Mutating a minibinder against a SAM-dependent methyltransferase

The target is a SAM-dependent methyltransferase from Alphaproteobacteria: MTRESHLVGRHIFGADAAGYASARPHYPEALYAALAGALIPGADVFEIGPGTGQASRRLLAADVGSLTLVEPDPVLAGELAGLAGNVRVVNAPLEDAGLAAGAFDLGVAATSFHWVDASRGLPMVHNLLRPGGVWAMWWTVLHDPEEDLFSRAVLPLLKDAALPPSLRGPEQRHYSLWTGDRLAELRAAGFAHAQHQMHDMTVRMTAAEMRALYGTFSMVRRMEPKLRARVLDGIEAVGEQGFGGIIARRFRIPLFIARKARGAA

The starting binder is: SDEEKEFMILFALALAEGVIAMMKMNPEYSEKDEEEALKFLADFLKKKGYSDEEIEEAKKIFEEKVKELKEEMKQ

Backbone model:
């Protein structure tokens, strides 16, 4: 069964892409260190769904030879065009991006690949890599009621929200936490070697920062404006009263790394 | 409205979860802290325009949920 990838870009930022970027935690350096074998000076790199460019900027800081950004949202693509360096922005979904086969040493997707139909998208990214090239995808698990007390506390306020693809798995657990499924999809797409690492970071956030974070969630942004305001007010209030105004959040960051066989050519 | 009443109920439940989370993180948490959370619930809903009758209903929901969650903690 083939799924359209038009779900990439259905995430609604409203009018405040800068607010989105400032509300989301950064990816830890340990994650990029795990990519050090492929994220090297001179590498030809592509990124799927860069959003506001958090990972893009860090990739460029590694002195890569080129960076191609595939971003279906025209507003975000326009903002990404302002990045300095050897950057090419392709305003299209992956399926329509028209990238040259075998042209890349490294491909990444940061908190984005769940919007793509893996049965179609993973073979496409595999085809873009040179023999020996690397694919890496990861997510910050921002809401996890099974493991995080704040997520559990605010869960009632999110009861009837339309779930994003990243949370539509069994028991509404984050898509990237189903490690076996993600590895099987990589192997089915032709990658010779696929591995998983779990990274973590702890961030201390004020109740206002936590409100801002939840304001970036597609399920919250899609709410009617009055309901959205009430829900965000409630989330902030839980942080202030239930957690003392400063919330220590432990974010899990599943990283999947896979390699195209050198003999695949 | 039905949406406003539903929010009131869901907020009371969320704040109850927050109280239990604080109890798990802070061994000095007490019934006085629960009373403060209950007062906070009432003040918050009053600022949002809920009636005294609605606020009393929310307080009952909060208290019942806190009791339920405390029993679950003991297991």
């Amino acid at each position: 069964m083939t799924r359209e990838s038009h779900l990439v870009g259905r995430h609604i930022f409203g009018a405040d892409a800068a607010g989105y970027a400032s509300a989301r935690p950064h990816y830890p350096e340990a994650l990029y260190a795990a990519l050090a074998g492929a994220l090297i000076p001179g590498a030809d790199v592509f990124e799927i769904g860069p959003g506001t460019g958090q990972a893009s900027r860090r990739l460029l800081a590694a002195d890569v030879g080129s960076l191609t950004l595939v971003e279906p949202d025209p507003v975000l693509a326009g903002e990404l065009a302002g990045l300095a360096g050897n950057v090419r922005v392709v305003n299209a979904p992956l399926e329509d991006a028209g990238l040259a086969a075998g042209a890349f040493d490294l491909g990444v997707a940061a908190t984005s690949f769940h919007w793509v139909d893996a049965s179609r998208g993973l073979p496409m990214v595999h085809n873009l890599l040179r023999p020996g090239g690397v694919w890496a995808m990861w997510w910050t698990v921002l809401h996890d009621p099974e493991e995080d007390l704040f997520s559990r506390a605010v869960l009632p306020l999110l009861k009837d929200a339309a779930l994003p693809p990243s949370l539509r798995g069994p028991e509404q657990r984050h898509y990237s936490l189903w490690t076996g499924d993600r590895l099987a999809e990589l192997r089915a797409a032709g990658f010779a070697h696929a591995q998983h690492q779990m990274h973590d970071m702890t961030v201390r956030m004020t109740a206002a920062e936590m409100r801002a974070l939840y304001g970036t969630f597609s399920m919250v942004r899609r709410m009617e404006p009055k309901l959205r305001a009430r829900v965000l007010d409630g989330i902030e209030a839980v942080g202030e009263q239930g957690f003392g105004g400063i919330i220590a959040r432990r974010f899990r960051i599943p990283l999947f790394i896979a390699r195209k066989a050198r003999g695949a050519a | 409205s039905d949406e406003e009443k539903e929010f009131m109920i869901l907020f009371a439940l969320a704040l109850a979860e927050g109280v239990i989370a604080m109890m798990k993180m802070n061994p000095e948490y007490s019934e006085k802290d629960e009373e403060e959370a209950l007062k906070f619930l009432a003040d918050f809903l009053k600022k949002k325009g809920y009636s005294d009758e609605e606020i009393e209903e929310a307080k009952k929901i909060f208290e019942e949920k806190v009791k339920e969650l405390k029993e679950e903690m003991k297991q």

All structures here are computed, and every binding outcome is a prediction rather than a measurement.

Round 1. E6K+F44Y changes the binder's E6, on helix 1 near the target's like-charged D160, and F44, on helix 2 against the target's D233 and A237. Taken together, the mutations are predicted to disfavor binding and are dropped. K6 forms a salt bridge with D160, but Y44 keeps only A237, and the binder's K48 stops packing on D233. Looser packing may outweigh the improved charge pairing.

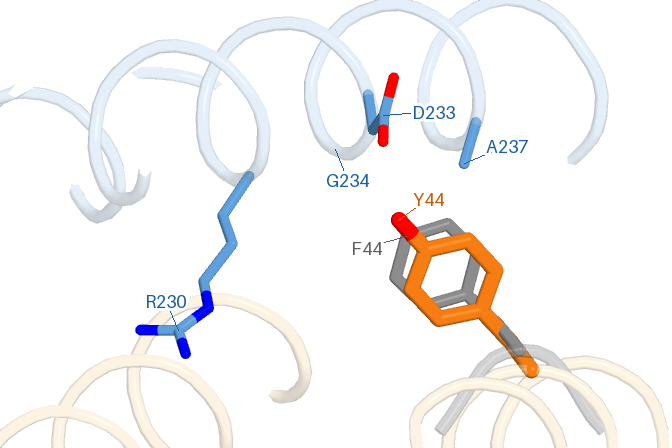
F44Y beside target R230, D233, G234 and A237, with the old side chain gray, the new one orange and target residues blue. Throughout, dashed lines are the polar contacts of just the one model drawn; only those that persist from model to model count as bonds in the text.

Round 2. L15N+F44N replaces F44 again, along with L15, which rests on the target's Q241 from helix 1. I'd call this a predicted loser. The asparagines only graze target V238 and A237, and K48's packing is lost again. Small polar side chains probably cover this surface poorly.

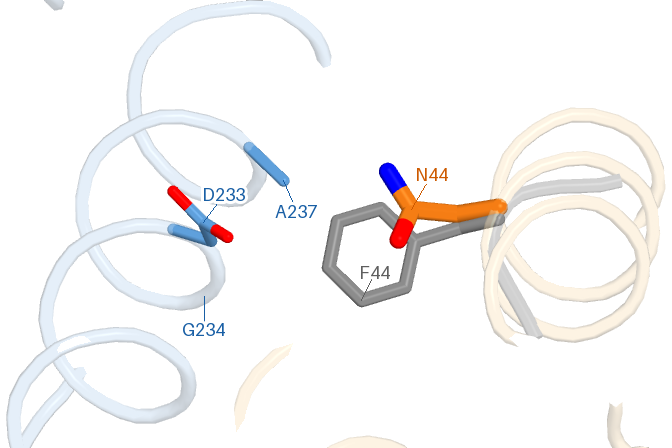
F44N with target D233, G234 and A237.

Round 3. E3F+F44K alters E3, which has no steady target contact, and puts a charge in place of the ring on target D233 and A237. Versus the best design so far, it is predicted to bind far worse. No reliable pose emerges, so I can only guess that lysine replaces the ring's flat surface badly.

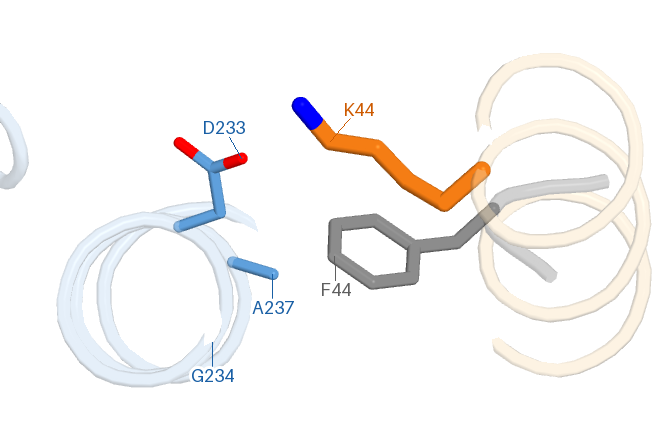
F44K with target D233, G234 and A237.

Round 4. F11Y+A21M enlarges two helix 1 residues: F11 lies on target L157, G234 and A237, and A21 on L149 and F243. Together they appear to strongly disfavor binding in the prediction. The binder has no convincing placement. A hydroxyl in a nonpolar patch or crowding at position 21 could be responsible.

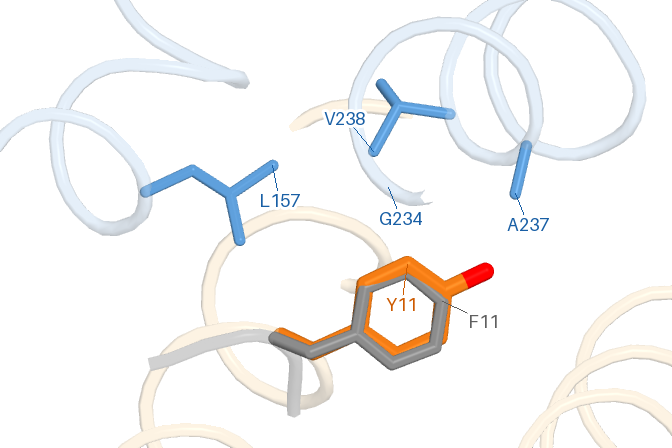
F11Y with target L157, G234, A237 and V238.

Round 5. F7L+E17A trims F7, which lies against target L157 and R230, and E17, which contacts A153 and forms a salt bridge with R152. I'd call it a heavy loser for predicted binding. The pose becomes uncertain, plausibly because an aromatic ring and a charge pair disappear at once.

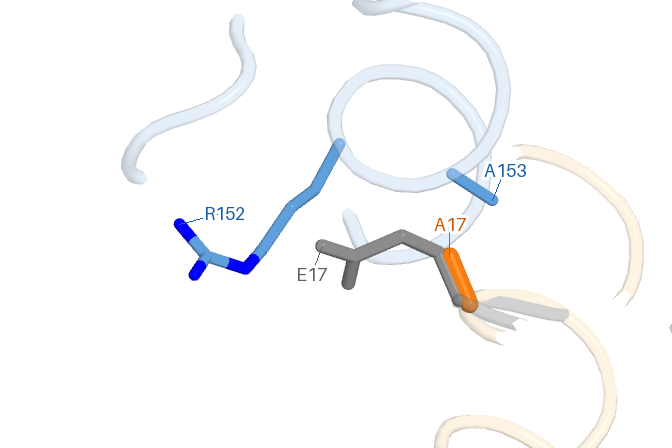
E17A laid onto the earlier design's pose, with target R152 and A153.

Round 6. E3L+Y50W changes the non-contacting E3 and the loop residue Y50, which only brushes target R230. Against the best design so far, modelled binding is far worse. There is no trustworthy pose, and the slim original contacts don't explain why.

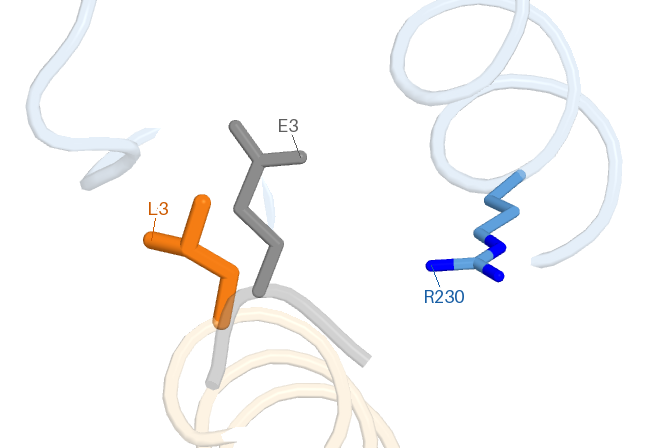
E3L with target R230.

Round 7. E3K+K48L reverses the charge at position 3 and removes helix 2's salt bridge and packing with target D233. As a pair, they appear binding-neutral in the model and are not kept. K3 finds no steady partner, and L48 just skims target R230. The D233 bridge therefore looks dispensable, at least alongside E3K.

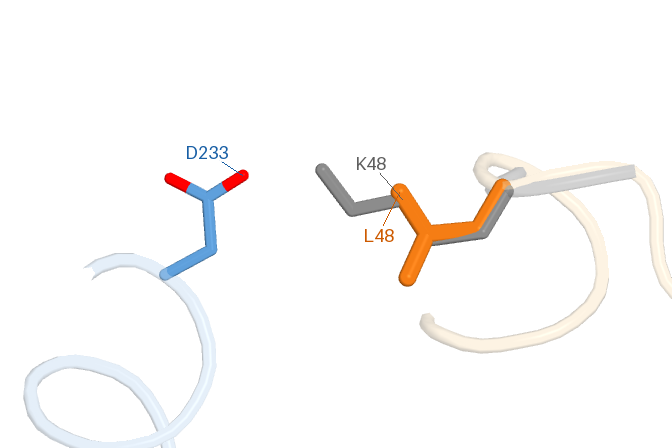
K48L with target D233.

Round 8. E3R+A14V pairs another change at the non-contacting E3 with a larger residue at A14, which sits against target L157. I'd call this a big predicted loser. No dependable pose remains. Valine's branch may not fit so close to the target, and it suits a helix less than alanine does, though R3 could also contribute.

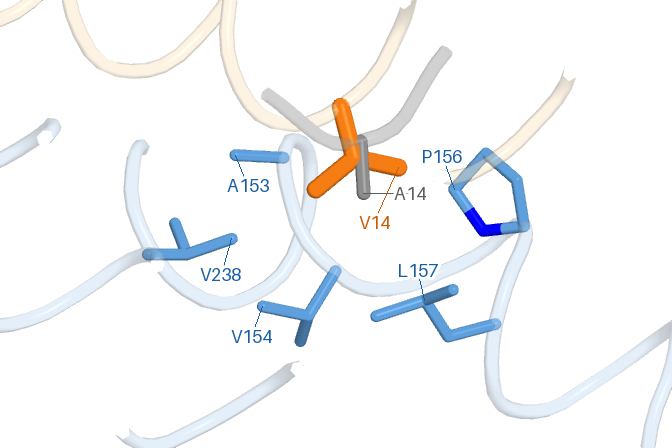
A14V with target A153, V154, P156, L157 and V238.

Round 9. E4P+A21L changes E4, which grazes target R230, and A21, on L149 and F243. Versus the best design so far, it is expected to bind worse. Both new residues keep their neighbors, but the binder's M25 loses F243. As with methionine, extra bulk at 21 may crowd this patch, and proline could also disturb the start of the helix.

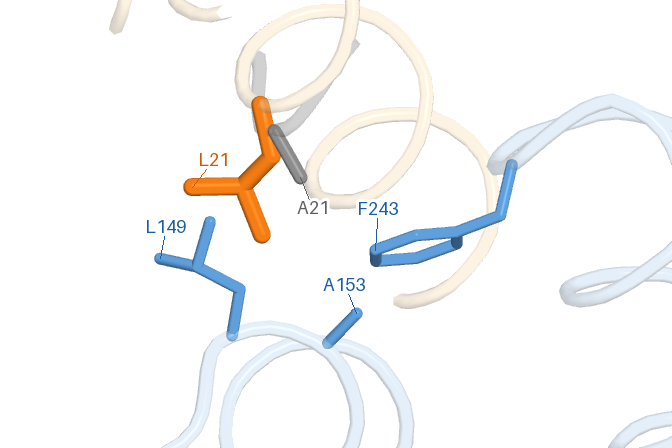
A21L with target L149, A153 and F243.

Round 10. L13V+F44L shrinks L13, on target P156 from helix 1, and F44, on D233 and A237. Together they are predicted to disfavor binding sharply, and the pose is unresolved. Every F44 replacement so far has lost, which suggests phenylalanine fits best, though each came with a second mutation.

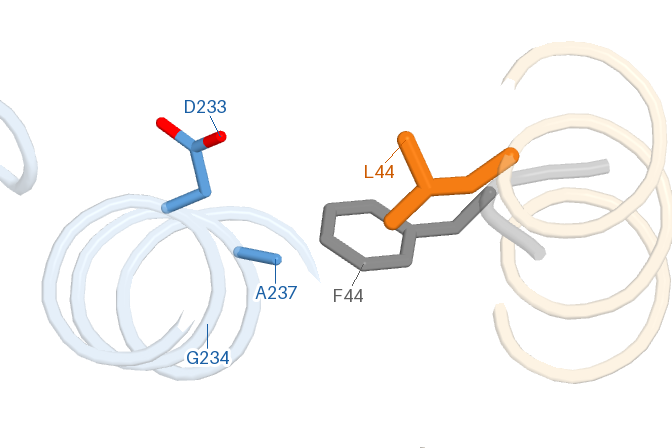
F44L with target D233, G234 and A237.

Round 11. F11I+K48E swaps the ring on target L157, G234 and A237 and reverses the charge facing D233. I'd call it a severe loser in the prediction. With no credible pose, I can only infer that E48 repels D233 or that isoleucine cannot lie over the glycine as phenylalanine does.

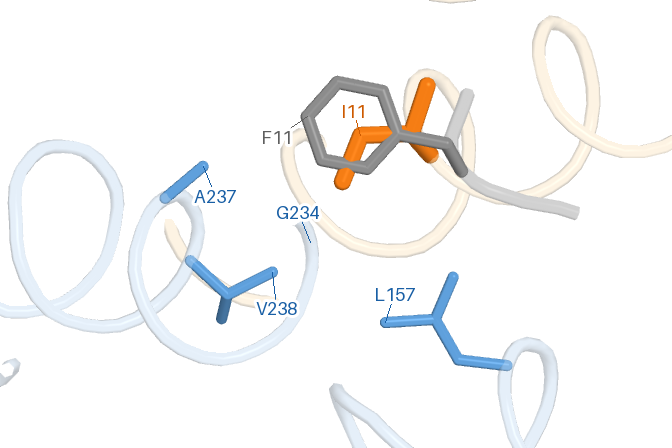
F11I with target L157, G234, A237 and V238.

Round 12. L13E+G18A changes L13, on target P156, and G18, a helix 1 residue that barely reaches A153, G242 and F243. Versus the best design so far, it is predicted to bind better, and both mutations carry forward. E13 still rests on P156, while A18 now packs against G242 and F243. Alanine may fill a small gap and steady the helix, and glutamate may suit the nearby positive charges.

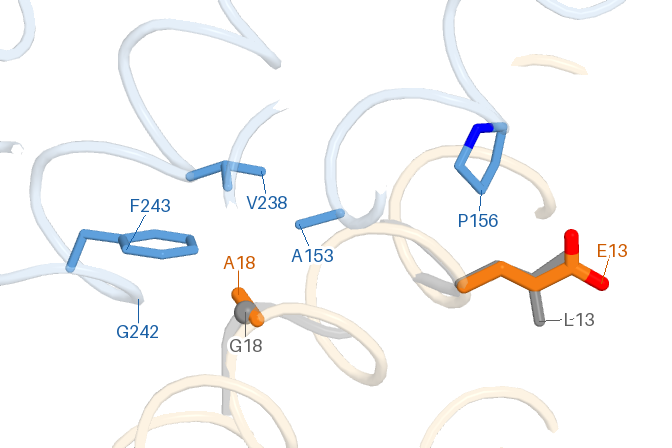
G18A and L13E with target A153, P156, V238, G242 and F243.

Round 13. V19A+E36G shrinks V19, on helix 1 with no steady target contact, and E36, which brushes target Q241 from helix 2. Together they appear to favor modelled binding, so both are kept. Neither gains a contact, and the binder's E4 loses a salt bridge it had been making with target R230. The contacts don't account for this gain.

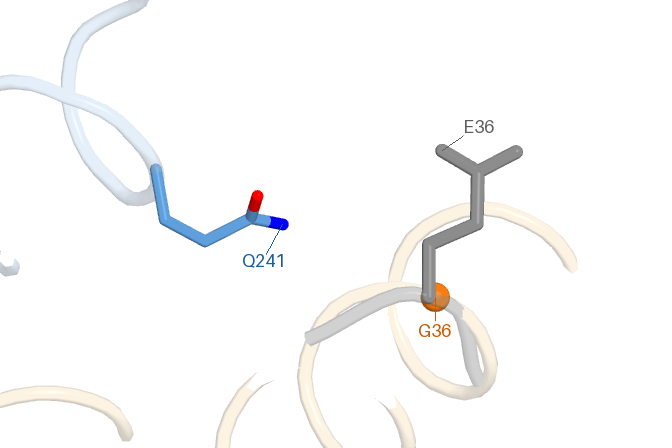
E36G with target Q241.

Round 14. M25S+K48F changes M25, on target L149 and F243, and K48, the partner of D233. I'd call this a large predicted loser. F48 packs on target R230 and D233 without the salt bridge, while S25 loses steady contact. Since K48L was tolerated, I suspect the uncovered hydrophobic patch, although the bulky F48 may share the blame.

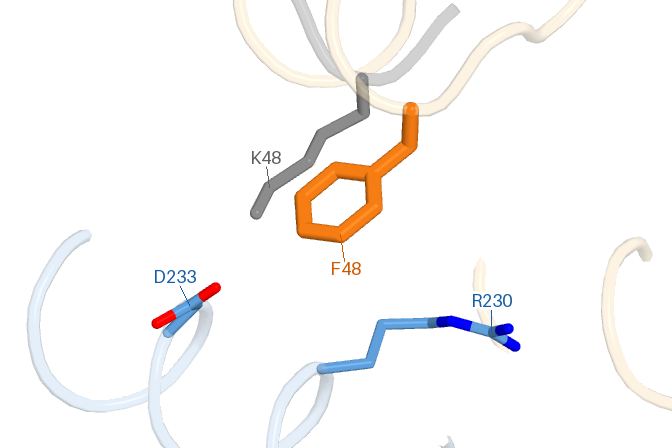
K48F with target R230 and D233.

Round 15. L10I+E17M changes L10, on target P156 from helix 1, and E17, on A153 and bridged to R152. Against the best design so far, computed binding is worse. I10 reaches target P156, L157 and K159, and M17 lies on R152, A153 and P156. The wider packing may not repay the lost salt bridge, which E17A also removed.

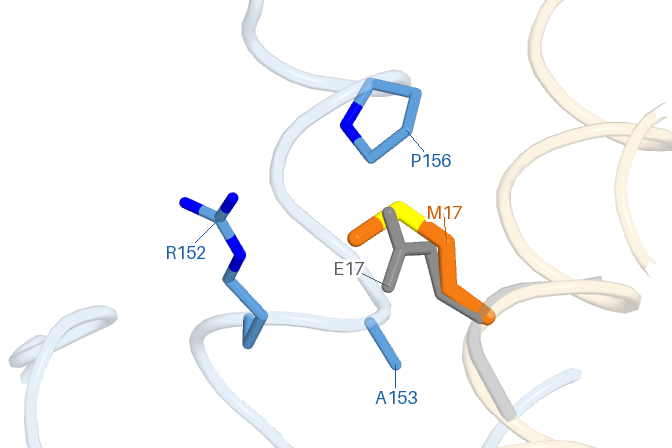
E17M with target R152, A153 and P156.

Round 16. L10N+A37L changes L10, on target P156, and A37, which barely meets Q241 from helix 2. Taken together, they are predicted to favor binding and are kept. N10 hydrogen-bonds to target K159 and the P156 backbone while packing on P156 and L157, and L37 packs on Q241. Elsewhere in the binder, E4 regains its R230 bridge and F7 reaches target V231, though A18 loses its packing. An amide can satisfy polar groups that leucine and isoleucine cannot, but L37 may deserve credit too.

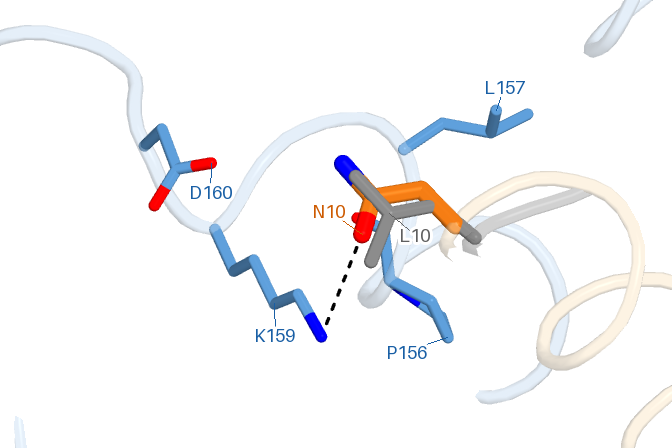
L10N with target P156, L157, K159 and D160.

The best design overall carries L10N+L13E+G18A+V19A+E36G+A37L and is predicted to bind far better than the start, with a confidently modelled interface: SDEEKEFMINFAEALAEAAIAMMKMNPEYSEKDEEGLLKFLADFLKKKGYSDEEIEEAKKIFEEKVKELKEEMKQ

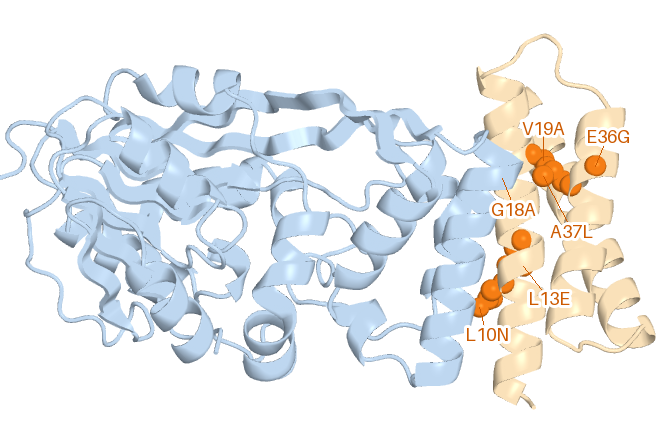
The final complex, with the target pale blue, the binder pale orange and side chains that differ from the start as orange spheres.

The predictions favor a binder with a nonpolar center: F7 and F11 around target L157, F40 and F44 around A237, and M25 on L149 and F243. They favor alanine at the close approaches, positions 14, 18 and 21, and leucine at 37 against target Q241. Around that center, they favor matched polar groups: binder N10 at the P156 backbone and K159, E13 bridging to K159, E17 to R152 and E4 to R230. Binder K48 pairs with D233 but seems more negotiable.

The predictions argue against replacing F7, F11 or F44, enlarging A14 or A21, shortening M25, or removing E17's charge. Because mutations always came in pairs, each single-position preference remains an inference.